The binder covers a mostly helical surface on a DUF2934 domain-containing protein from Methylococcaceae. Leucines, alanines, a tryptophan and a tyrosine give this patch a greasy character, with charged and polar side chains alongside them. All the structures and outcomes described here are computed predictions, and none comes from an experiment.

The target sequence: MSVERRSKNRLQPEEFRQRWIADAAYYRARNRAFAAGGALEDWLEAEKEFNAMLINRYLANVAEDDDDMTIIGLQKLAQTMGLEESYKIHDKKILIHFLQKATGKDPCFQTGSASSTICDQHPDCLWRYECKKLMARWL

The starting design, a 63-residue minibinder: SEEEKEAKKEAKEIKEEIKEAAKETGQPEKTVLKRFIRYLEEYPDPFPENGRTFLKFLKKLLK

The two are predicted to dock like this:
Amino acid sequence: MSVERRSKNRLQPEEFRQRWIADAAYYRARNRAFAAGGALEDWLEAEKEFNAMLINRYLANVAEDDDDMTIIGLQKLAQTMGLEESYKIHDKKILIHFLQKATGKDPCFQTGSASSTICDQHPDCLWRYECKKLMARWL
Amino acid sequence: SEEEKEAKKEAKEIKEEIKEAAKETGQPEKTVLKRFIRYLEEYPDPFPENGRTFLKFLKKLLK
Repeated sequence: MSVERRSKNRLQPEEFRQRWIADAAYYRARNRAFAAGGALEDWLEAEKEFNAMLINRYLANVAEDDDDMTIIGLQKLAQTMGLEESYKIHDKKILIHFLQKATGKDPCFQTGSASSTICDQHPDCLWRYECKKLMARWL
Repeated sequence: SEEEKEAKKEAKEIKEEIKEAAKETGQPEKTVLKRFIRYLEEYPDPFPENGRTFLKFLKKLLK
């Protein structure tokens, strides 16, 4: 068993995140023909993309298992996205608002005015199904 | 030199942009800056001439 293969299989979560985002940011820079002054925007957009990918995977698993989101699951997502003290937050809404901001979105989950009108304006919303599921429970 | 003055100005502007991005996402500013610096070190192709000088000043802002 080679050291190289062992290193790849034991990639730390922070290393995996950094490499994924860096690769995505580089392709954004290349698609922009490496125009000067855009490197930070490339990085920030790639970071939002990575965060959205993780959230989408989590929500897909929740839906596939016919489960509900958990405090612990949301805390783990938020911790990965830089909320180091996420374990102190025991409110799903607060955690989801942070996750929305981590993907560059308004923290509108269950804010009352985040009705079907706002949701229709954001068809790419990762939280649409979970928001509608909770609204249906109240009806 | 003028090139060093421009690179220092650009580094300060980038730090302010990172401060705002960190605030918007709830992430620590130093974490965002550190990750961005590491990206620039690993993928130098997006930085033509004087990128090394810019990166030097940006690293000073990290401490």

The binder's first helix lies against target L40 and L44. Its second helix crosses target Q18 and W43, and the loop after it reaches target Y26. Each round mutates the best binder so far, the current lead, and is judged against it.

## Round 1: positions 18, 38 and 40

The variant with I18->V, R38->M and L40->I is predicted to be a weaker binder than the starting design. Binder V18 still rests on target L40, and binder position 40 stays marginal. The new methionine keeps the arginine's contact with target Q18 but cannot form its salt bridge to target E15. With these mutations made together, the cause is unclear.

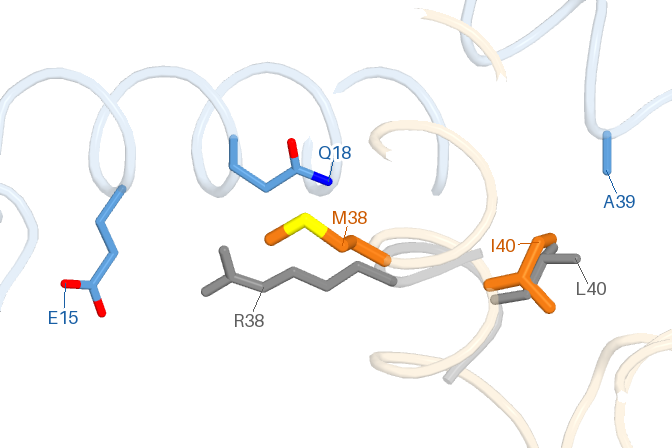
R38->M and L40->I near target E15, Q18 and A39, with old side chains gray, new ones orange and target residues blue. Dashes in these pictures mark polar contacts in a single prediction; a bond that most other predictions lack is treated as absent in the text.

## Round 2: positions 17, 36 and 47

E17->I, F36->V and F47->W bring a large loss of predicted affinity. The variant cannot be placed reliably on the target. In the current lead, binder F36 sits against target A39, L40 and W43, a hydrophobic cluster that a short valine would probably cover poorly, though the other mutations may contribute.

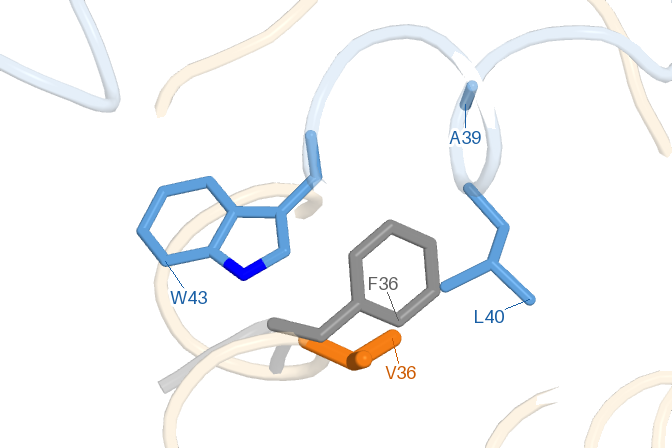
F36->V laid onto the earlier design's pose, with target A39, L40 and W43.

## Round 3: positions 24, 26 and 27

Given E24->W, G26->L and Q27->Y, the binder is expected to bind worse. Binder W24 only skims the surface, but binder L26 settles among target M81, L83, F98 and their neighbors. Binder Y27 trades a hydrogen bond to the backbone of target M81 for bonds to target R17 and the T80 backbone. These richer contacts don't explain the decline.

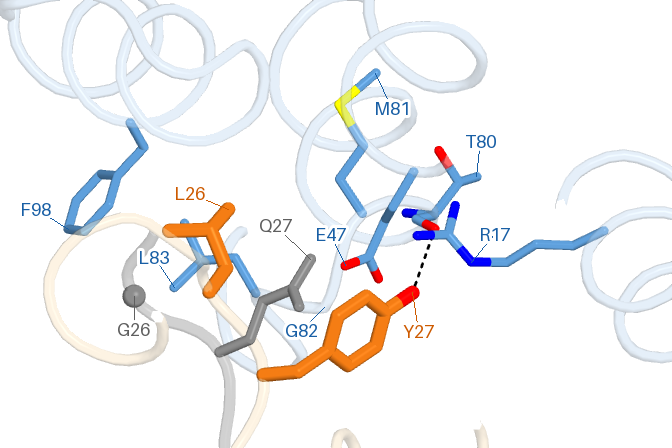
Q27->Y and G26->L among target R17, T80, M81, G82 and F98.

## Round 4: position 21

With A21->L alone, the binder is expected to bind far less tightly. Binder A21 tucks against target L44, and the leucine version has no dependable bound arrangement. The likely reason is space: a methyl group lets helices approach closely, while a bigger side chain can hold them apart, however hydrophobic it is.

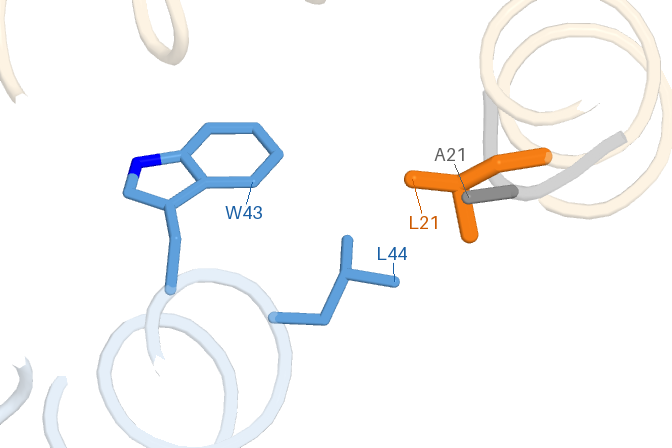
A21->L beside target W43 and L44.

## Round 5: positions 18, 32 and 38

The combination of I18->A, V32->I and R38->G is predicted to stabilize binding, and it becomes the current lead. Binder A18 draws back from target L40, binder I32 only brushes the target, and binder G38 gives up the salt bridge to target E15, so that bridge looks dispensable.

Elsewhere, binder Y39 gains packing against target Y26, and binder Q27 moves its hydrogen bond from target M81 to E47. Less bulk may let the binder seat better, but no single mutation can take the credit.

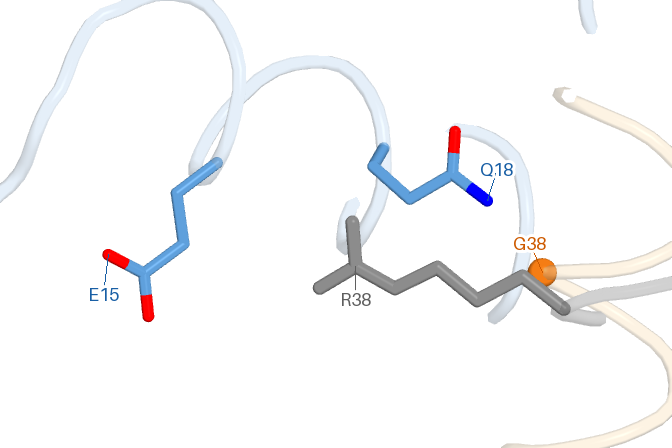
R38->G with target E15 and Q18.

## Round 6: positions 27, 35 and 36

Set against the new lead, the variant with Q27->H, R35->T and F36->K is a much weaker binder in the prediction. No trustworthy complex emerges. The mutations remove binder Q27 and R35, both partners of target E47, and put a charge where binder F36 meets hydrophobic surface. Burying a lysine is costly, which makes it a reasonable suspect.

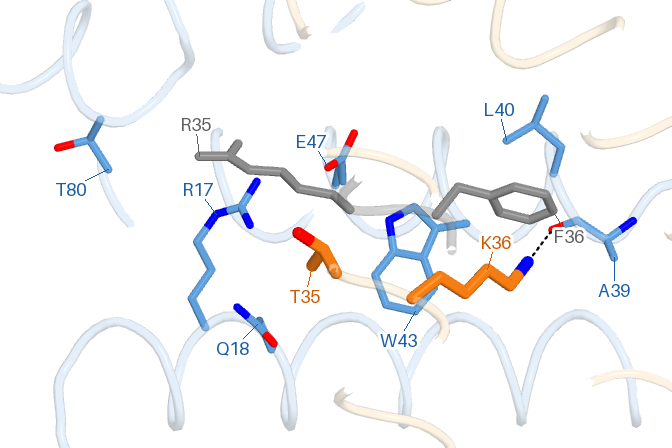
R35->T and F36->K near target Q18, A39, L40, W43 and E47.

## Round 7: positions 18, 35 and 47

With A18->P, R35->F and F47->H, predicted affinity falls steeply. The binder's placement is too uncertain to read new contacts. Proline lacks the backbone hydrogen a helix needs and may distort the first helix, while phenylalanine puts a rigid ring where binder R35 meets target W43. Neither idea is tested separately here.

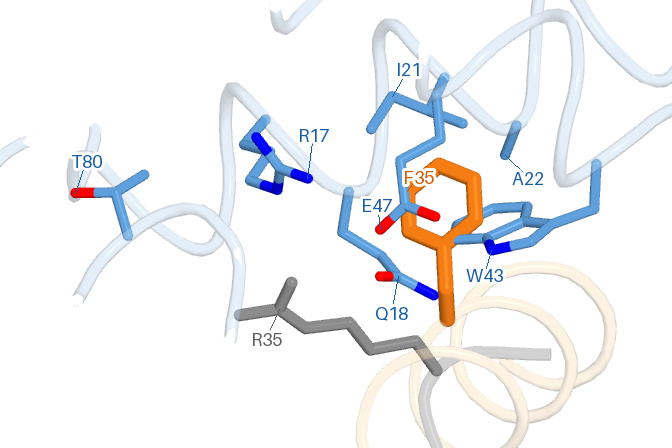
R35->F laid onto the earlier design's pose, with target R17, Q18, W43 and E47.

## Round 8: positions 25, 36 and 43

If the binder is given T25->D, F36->Y and Y43->D, it is predicted to bind far worse. Binder Y43 normally lies against target A22 and Y26 and hydrogen-bonds to target D23. Aspartate loses all of this and may be repelled by that acidic partner. Binder Y36 keeps target L40 and W43 but loses A39. Although binder D25 gains a salt bridge to target K48, the whole binder shifts, and its A21 leaves target L44.

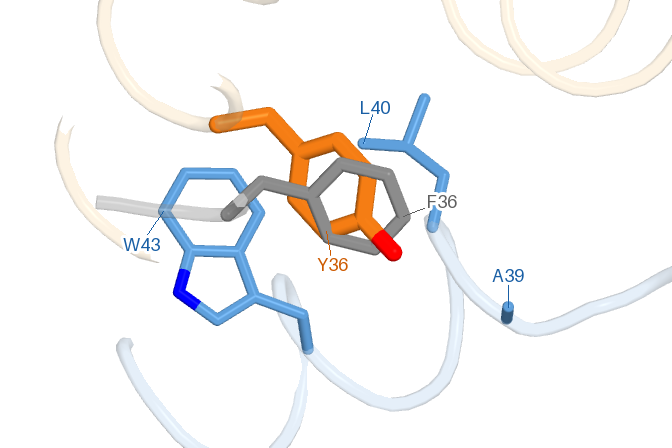
F36->Y against target A39, L40 and W43.

## Round 9: positions 25, 42 and 46

With T25->Q, E42->Q and P46->A, the binder is expected to hold on much less tightly. Neutral glutamine loses the salt bridge between binder E42 and target R19, and binder A46 hardly reaches target Y26 and F34, the rings that proline leans on. Binder position 25 remains peripheral. Either loss could matter.

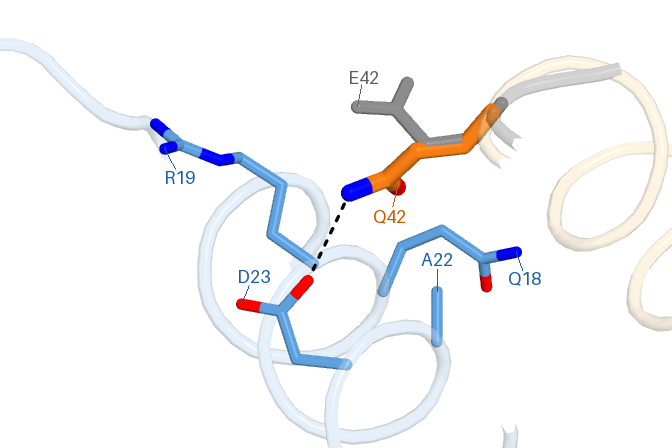
E42->Q near target Q18, R19, A22 and D23.

## Round 10: position 35

The computed verdict on R35->G is that it stabilizes binding, and it joins the current lead. Glycine keeps the backbone hydrogen bond to target Q18 while giving up arginine's salt bridge to target E47, its bond to the target T80 backbone and its contact with target W43.

In return, a positive charge no longer sits beside target R17, binder I32 closes onto target L44, and binder Q27 returns to target M81. Relief of repulsion and a closer fit plausibly outweigh what is lost.

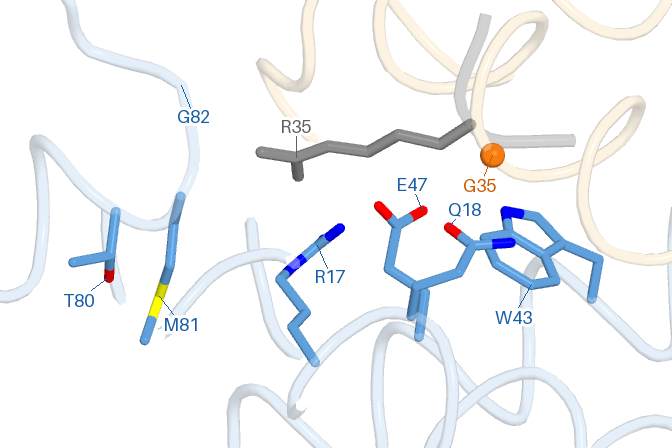
R35->G among target R17, Q18, W43, E47 and M81.

## Round 11: positions 17, 28 and 46

The variant with E17->T, P28->S and P46->V is predicted to be roughly equivalent to the current lead, which stays. Binder T17 makes firmer contact with target L40, and valine shifts binder position 46 from target F34 to Y26. Serine, however, loses the contact between binder P28 and target G82. Gains and losses may be cancelling.

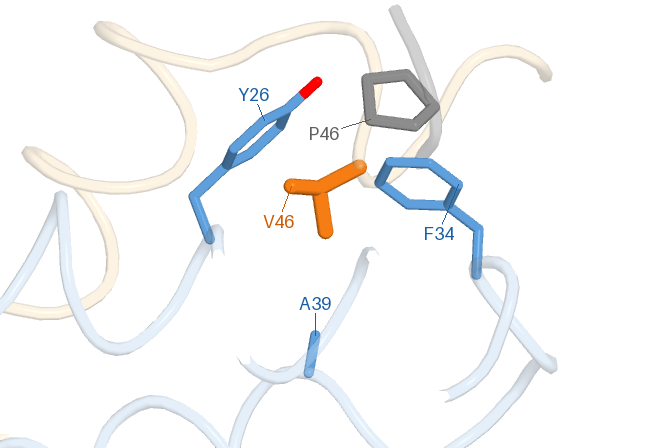
P46->V with target Y26, F34 and A39.

## Round 12: positions 27, 42 and 63

Q27->L, E42->M and K63->Q leave predicted affinity about level, and they are not kept. Binder L27 loses a hydrogen bond but nestles against target E47, M81 and A102. Binder M42 rests on target R19 and A22, shedding both the salt bridge and an unfavorable closeness to target D23. Binder position 63 makes no lasting contact. Packing seems able to stand in for polar contacts here.

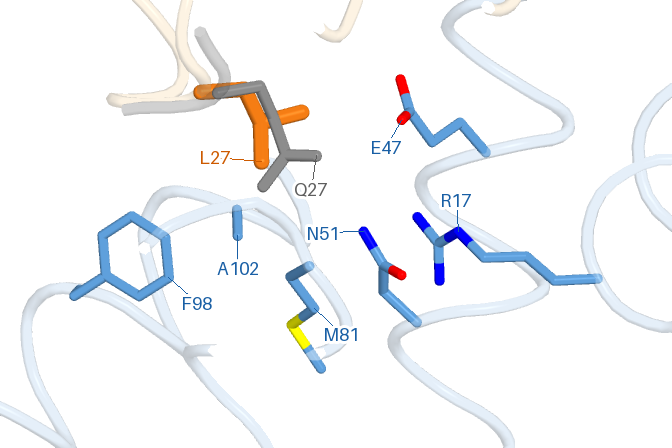
Q27->L near target E47, N51, M81 and A102.

## Round 13: positions 14, 17 and 25

Given I14->M, E17->D and T25->A, the binder is expected to bind far worse. Binder M14 still meets target L40, binder positions 17 and 25 remain glancing contacts, and binder Q27 loses its packing against target M81. Such modest differences don't account for so large a drop.

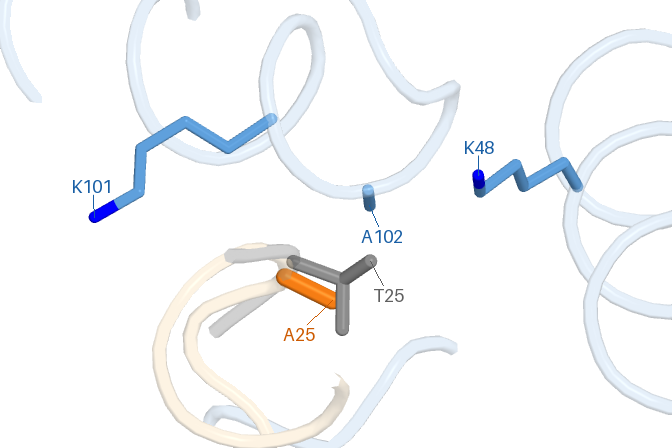
T25->A near target K48, K101 and A102.

## Round 14: positions 14, 32 and 46

With I14->K, I32->T and P46->M, predicted binding is far looser. There is no reliable bound structure to inspect. In the current lead, binder I14 and I32 cover target L40 and L44 respectively, and binder P46 touches target F34. Making both isoleucines polar could weaken that hydrophobic seam, but this round cannot apportion blame.

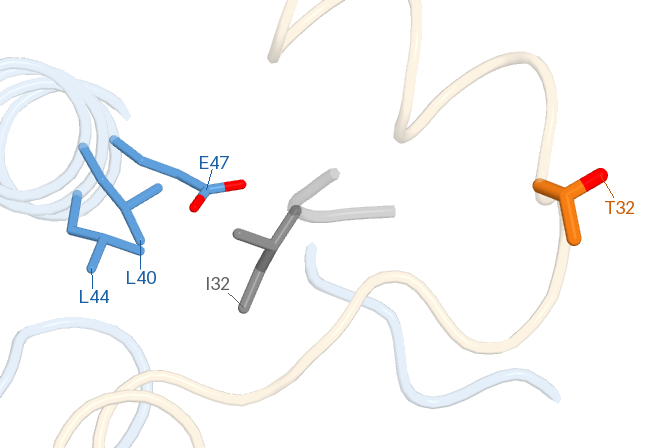
I32->T laid onto the earlier design's pose, with target L40, L44 and E47.

## Round 15: position 32

On its own, I32->T is computed to be about neutral for binding, and the lead keeps its isoleucine. Threonine leaves target L44 but hydrogen-bonds to target E47 and gains a backbone hydrogen bond with target W43, apparently a fair exchange. The previous round's drop therefore probably involves I14->K, P46->M or the combination.

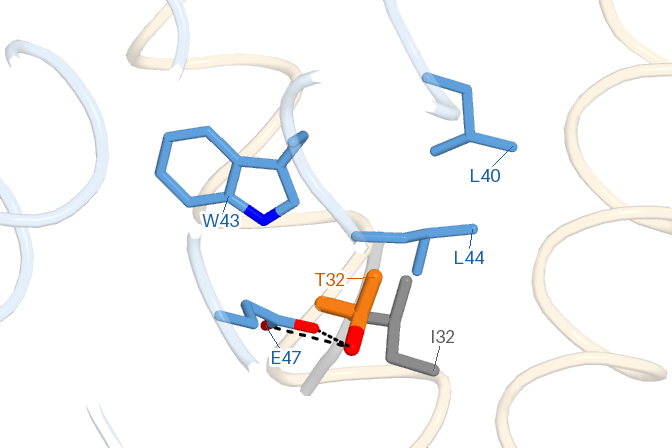
I32->T beside target L40, W43, L44 and E47.

## Round 16: position 35

The G35->A variant is predicted to be a far weaker binder than the current lead. Alanine keeps the backbone bond to target Q18 and adds contact with target W43. Yet binder Q27, P28 and I32 lose their packing against target M81, G82 and L44, respectively. One added methyl group appears to alter how the helix sits, at the expense of contacts farther along.

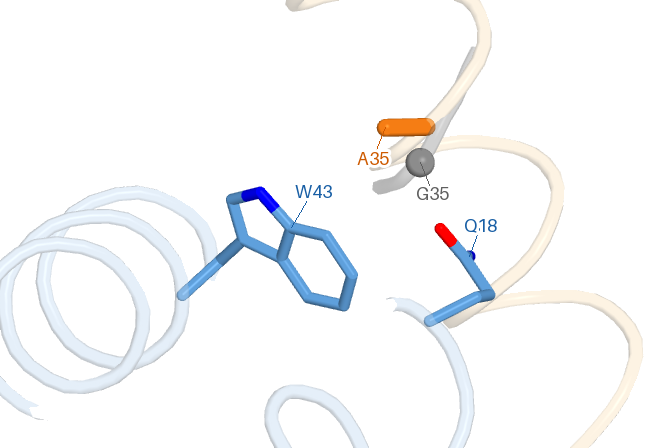
G35->A with target Q18 and W43.

## Round 17: positions 35, 46 and 47

G35->N, P46->V and F47->Y come out near parity in predicted affinity, so the lead is unchanged. Like alanine, binder N35 touches target W43, and packing against target M81 and L44 is again lost. Binder V46 moves to target Y26, while binder Y47 keeps target A39 but loses A29.

Size alone evidently isn't the rule at binder position 35. The valine may compensate, or it may help that binder P28 keeps its contact this time.

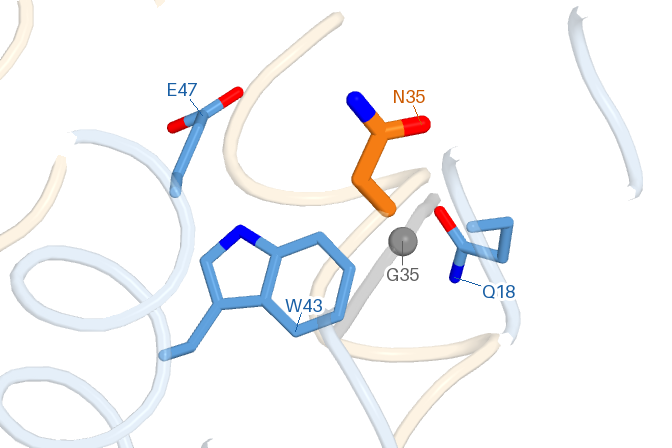
G35->N with target Q18, W43 and E47.

## Round 18: positions 5, 17 and 46

If the binder is given K5->R, E17->T and P46->V, it is predicted to bind better, and this becomes the current lead. Binder T17 presses against target L40, which glutamate only grazes, and binder V46 lies on target Y26 in place of F34. Both compact, branched side chains offer methyl groups to nonpolar partners.

Round 11 includes the same pair and only draws level. Keeping binder P28 may be the difference, though binder R5 could contribute despite having no consistent target contact.

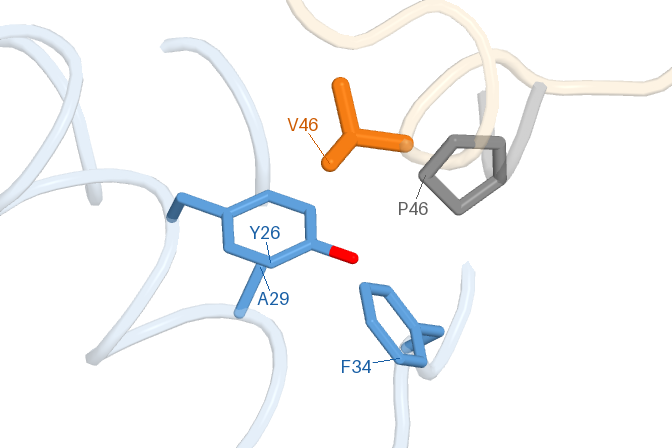
P46->V beside target Y26, A29 and F34.

## Round 19: positions 21, 35 and 43

With A21->E, G35->A and Y43->M, the binder is expected to bind far less tightly. Binder E21 stays on target L44 and adds a salt bridge to target K48. Binder M43 still covers target A22 and Y26 but has no hydroxyl to offer target D23. Binder A35 again meets target W43 as binder I32 leaves target L44. Since G35->A is so costly alone, it could explain the result without the others.

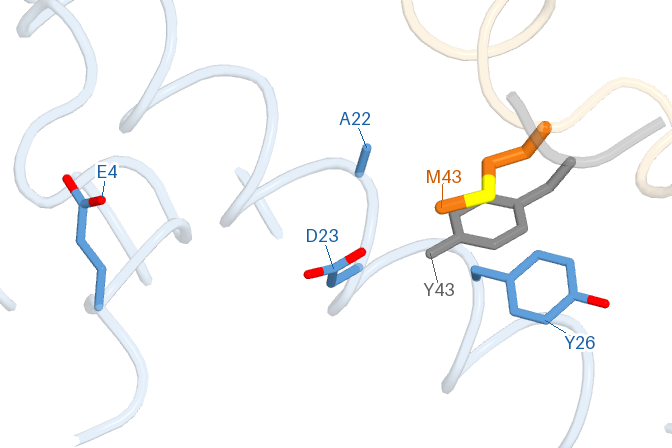
Y43->M near target A22, D23 and Y26.

## What this target wants

The best design is the one from round 18, which is predicted to bind far better than the start and has a confidently modelled interface. It carries K5->R, E17->T, I18->A, V32->I, R35->G, R38->G and P46->V.

Its sequence: SEEEREAKKEAKEIKETAKEAAKETGQPEKTILKGFIGYLEEYPDVFPENGRTFLKFLKKLLK

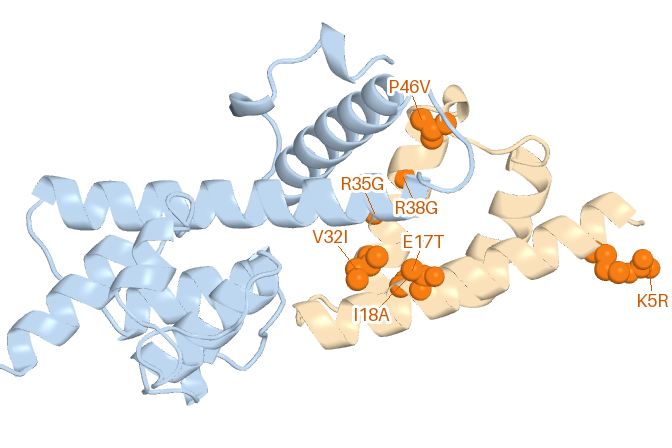
The whole final complex, with the target pale blue, the binder pale orange and side chains that differ from the start as orange spheres.

The predictions favor an aromatic core. Binder F36 covers target A39, L40 and W43, and binder Y39, never mutated here, spans target A22, A25, Y26 and W43. Binder Y43 adds a ring against target Y26 and a hydrogen bond to target D23. Every variant that replaces binder F36 or Y43 fares much worse, although always alongside other mutations.

Around that core, they favor compact, mostly nonpolar side chains: binder I14 and T17 on target L40, binder A21 and I32 on target L44, binder P28 on target G82, and binder V46 on target Y26. There is some latitude, since binder position 32 accepts threonine, and binder positions 27 and 42 accept leucine and methionine together. At binder position 35, whose backbone bonds to target Q18, glycine beats both arginine and alanine in direct comparisons.

The clearest things to avoid are leucine at binder position 21 and alanine at 35. Charges at binder positions 14 and 36 and a proline within the first helix are also suspect. Extra salt bridges and bulk are no guarantee of improvement: on this surface, the predictions favor side chains that appear to let the binder's helices sit close.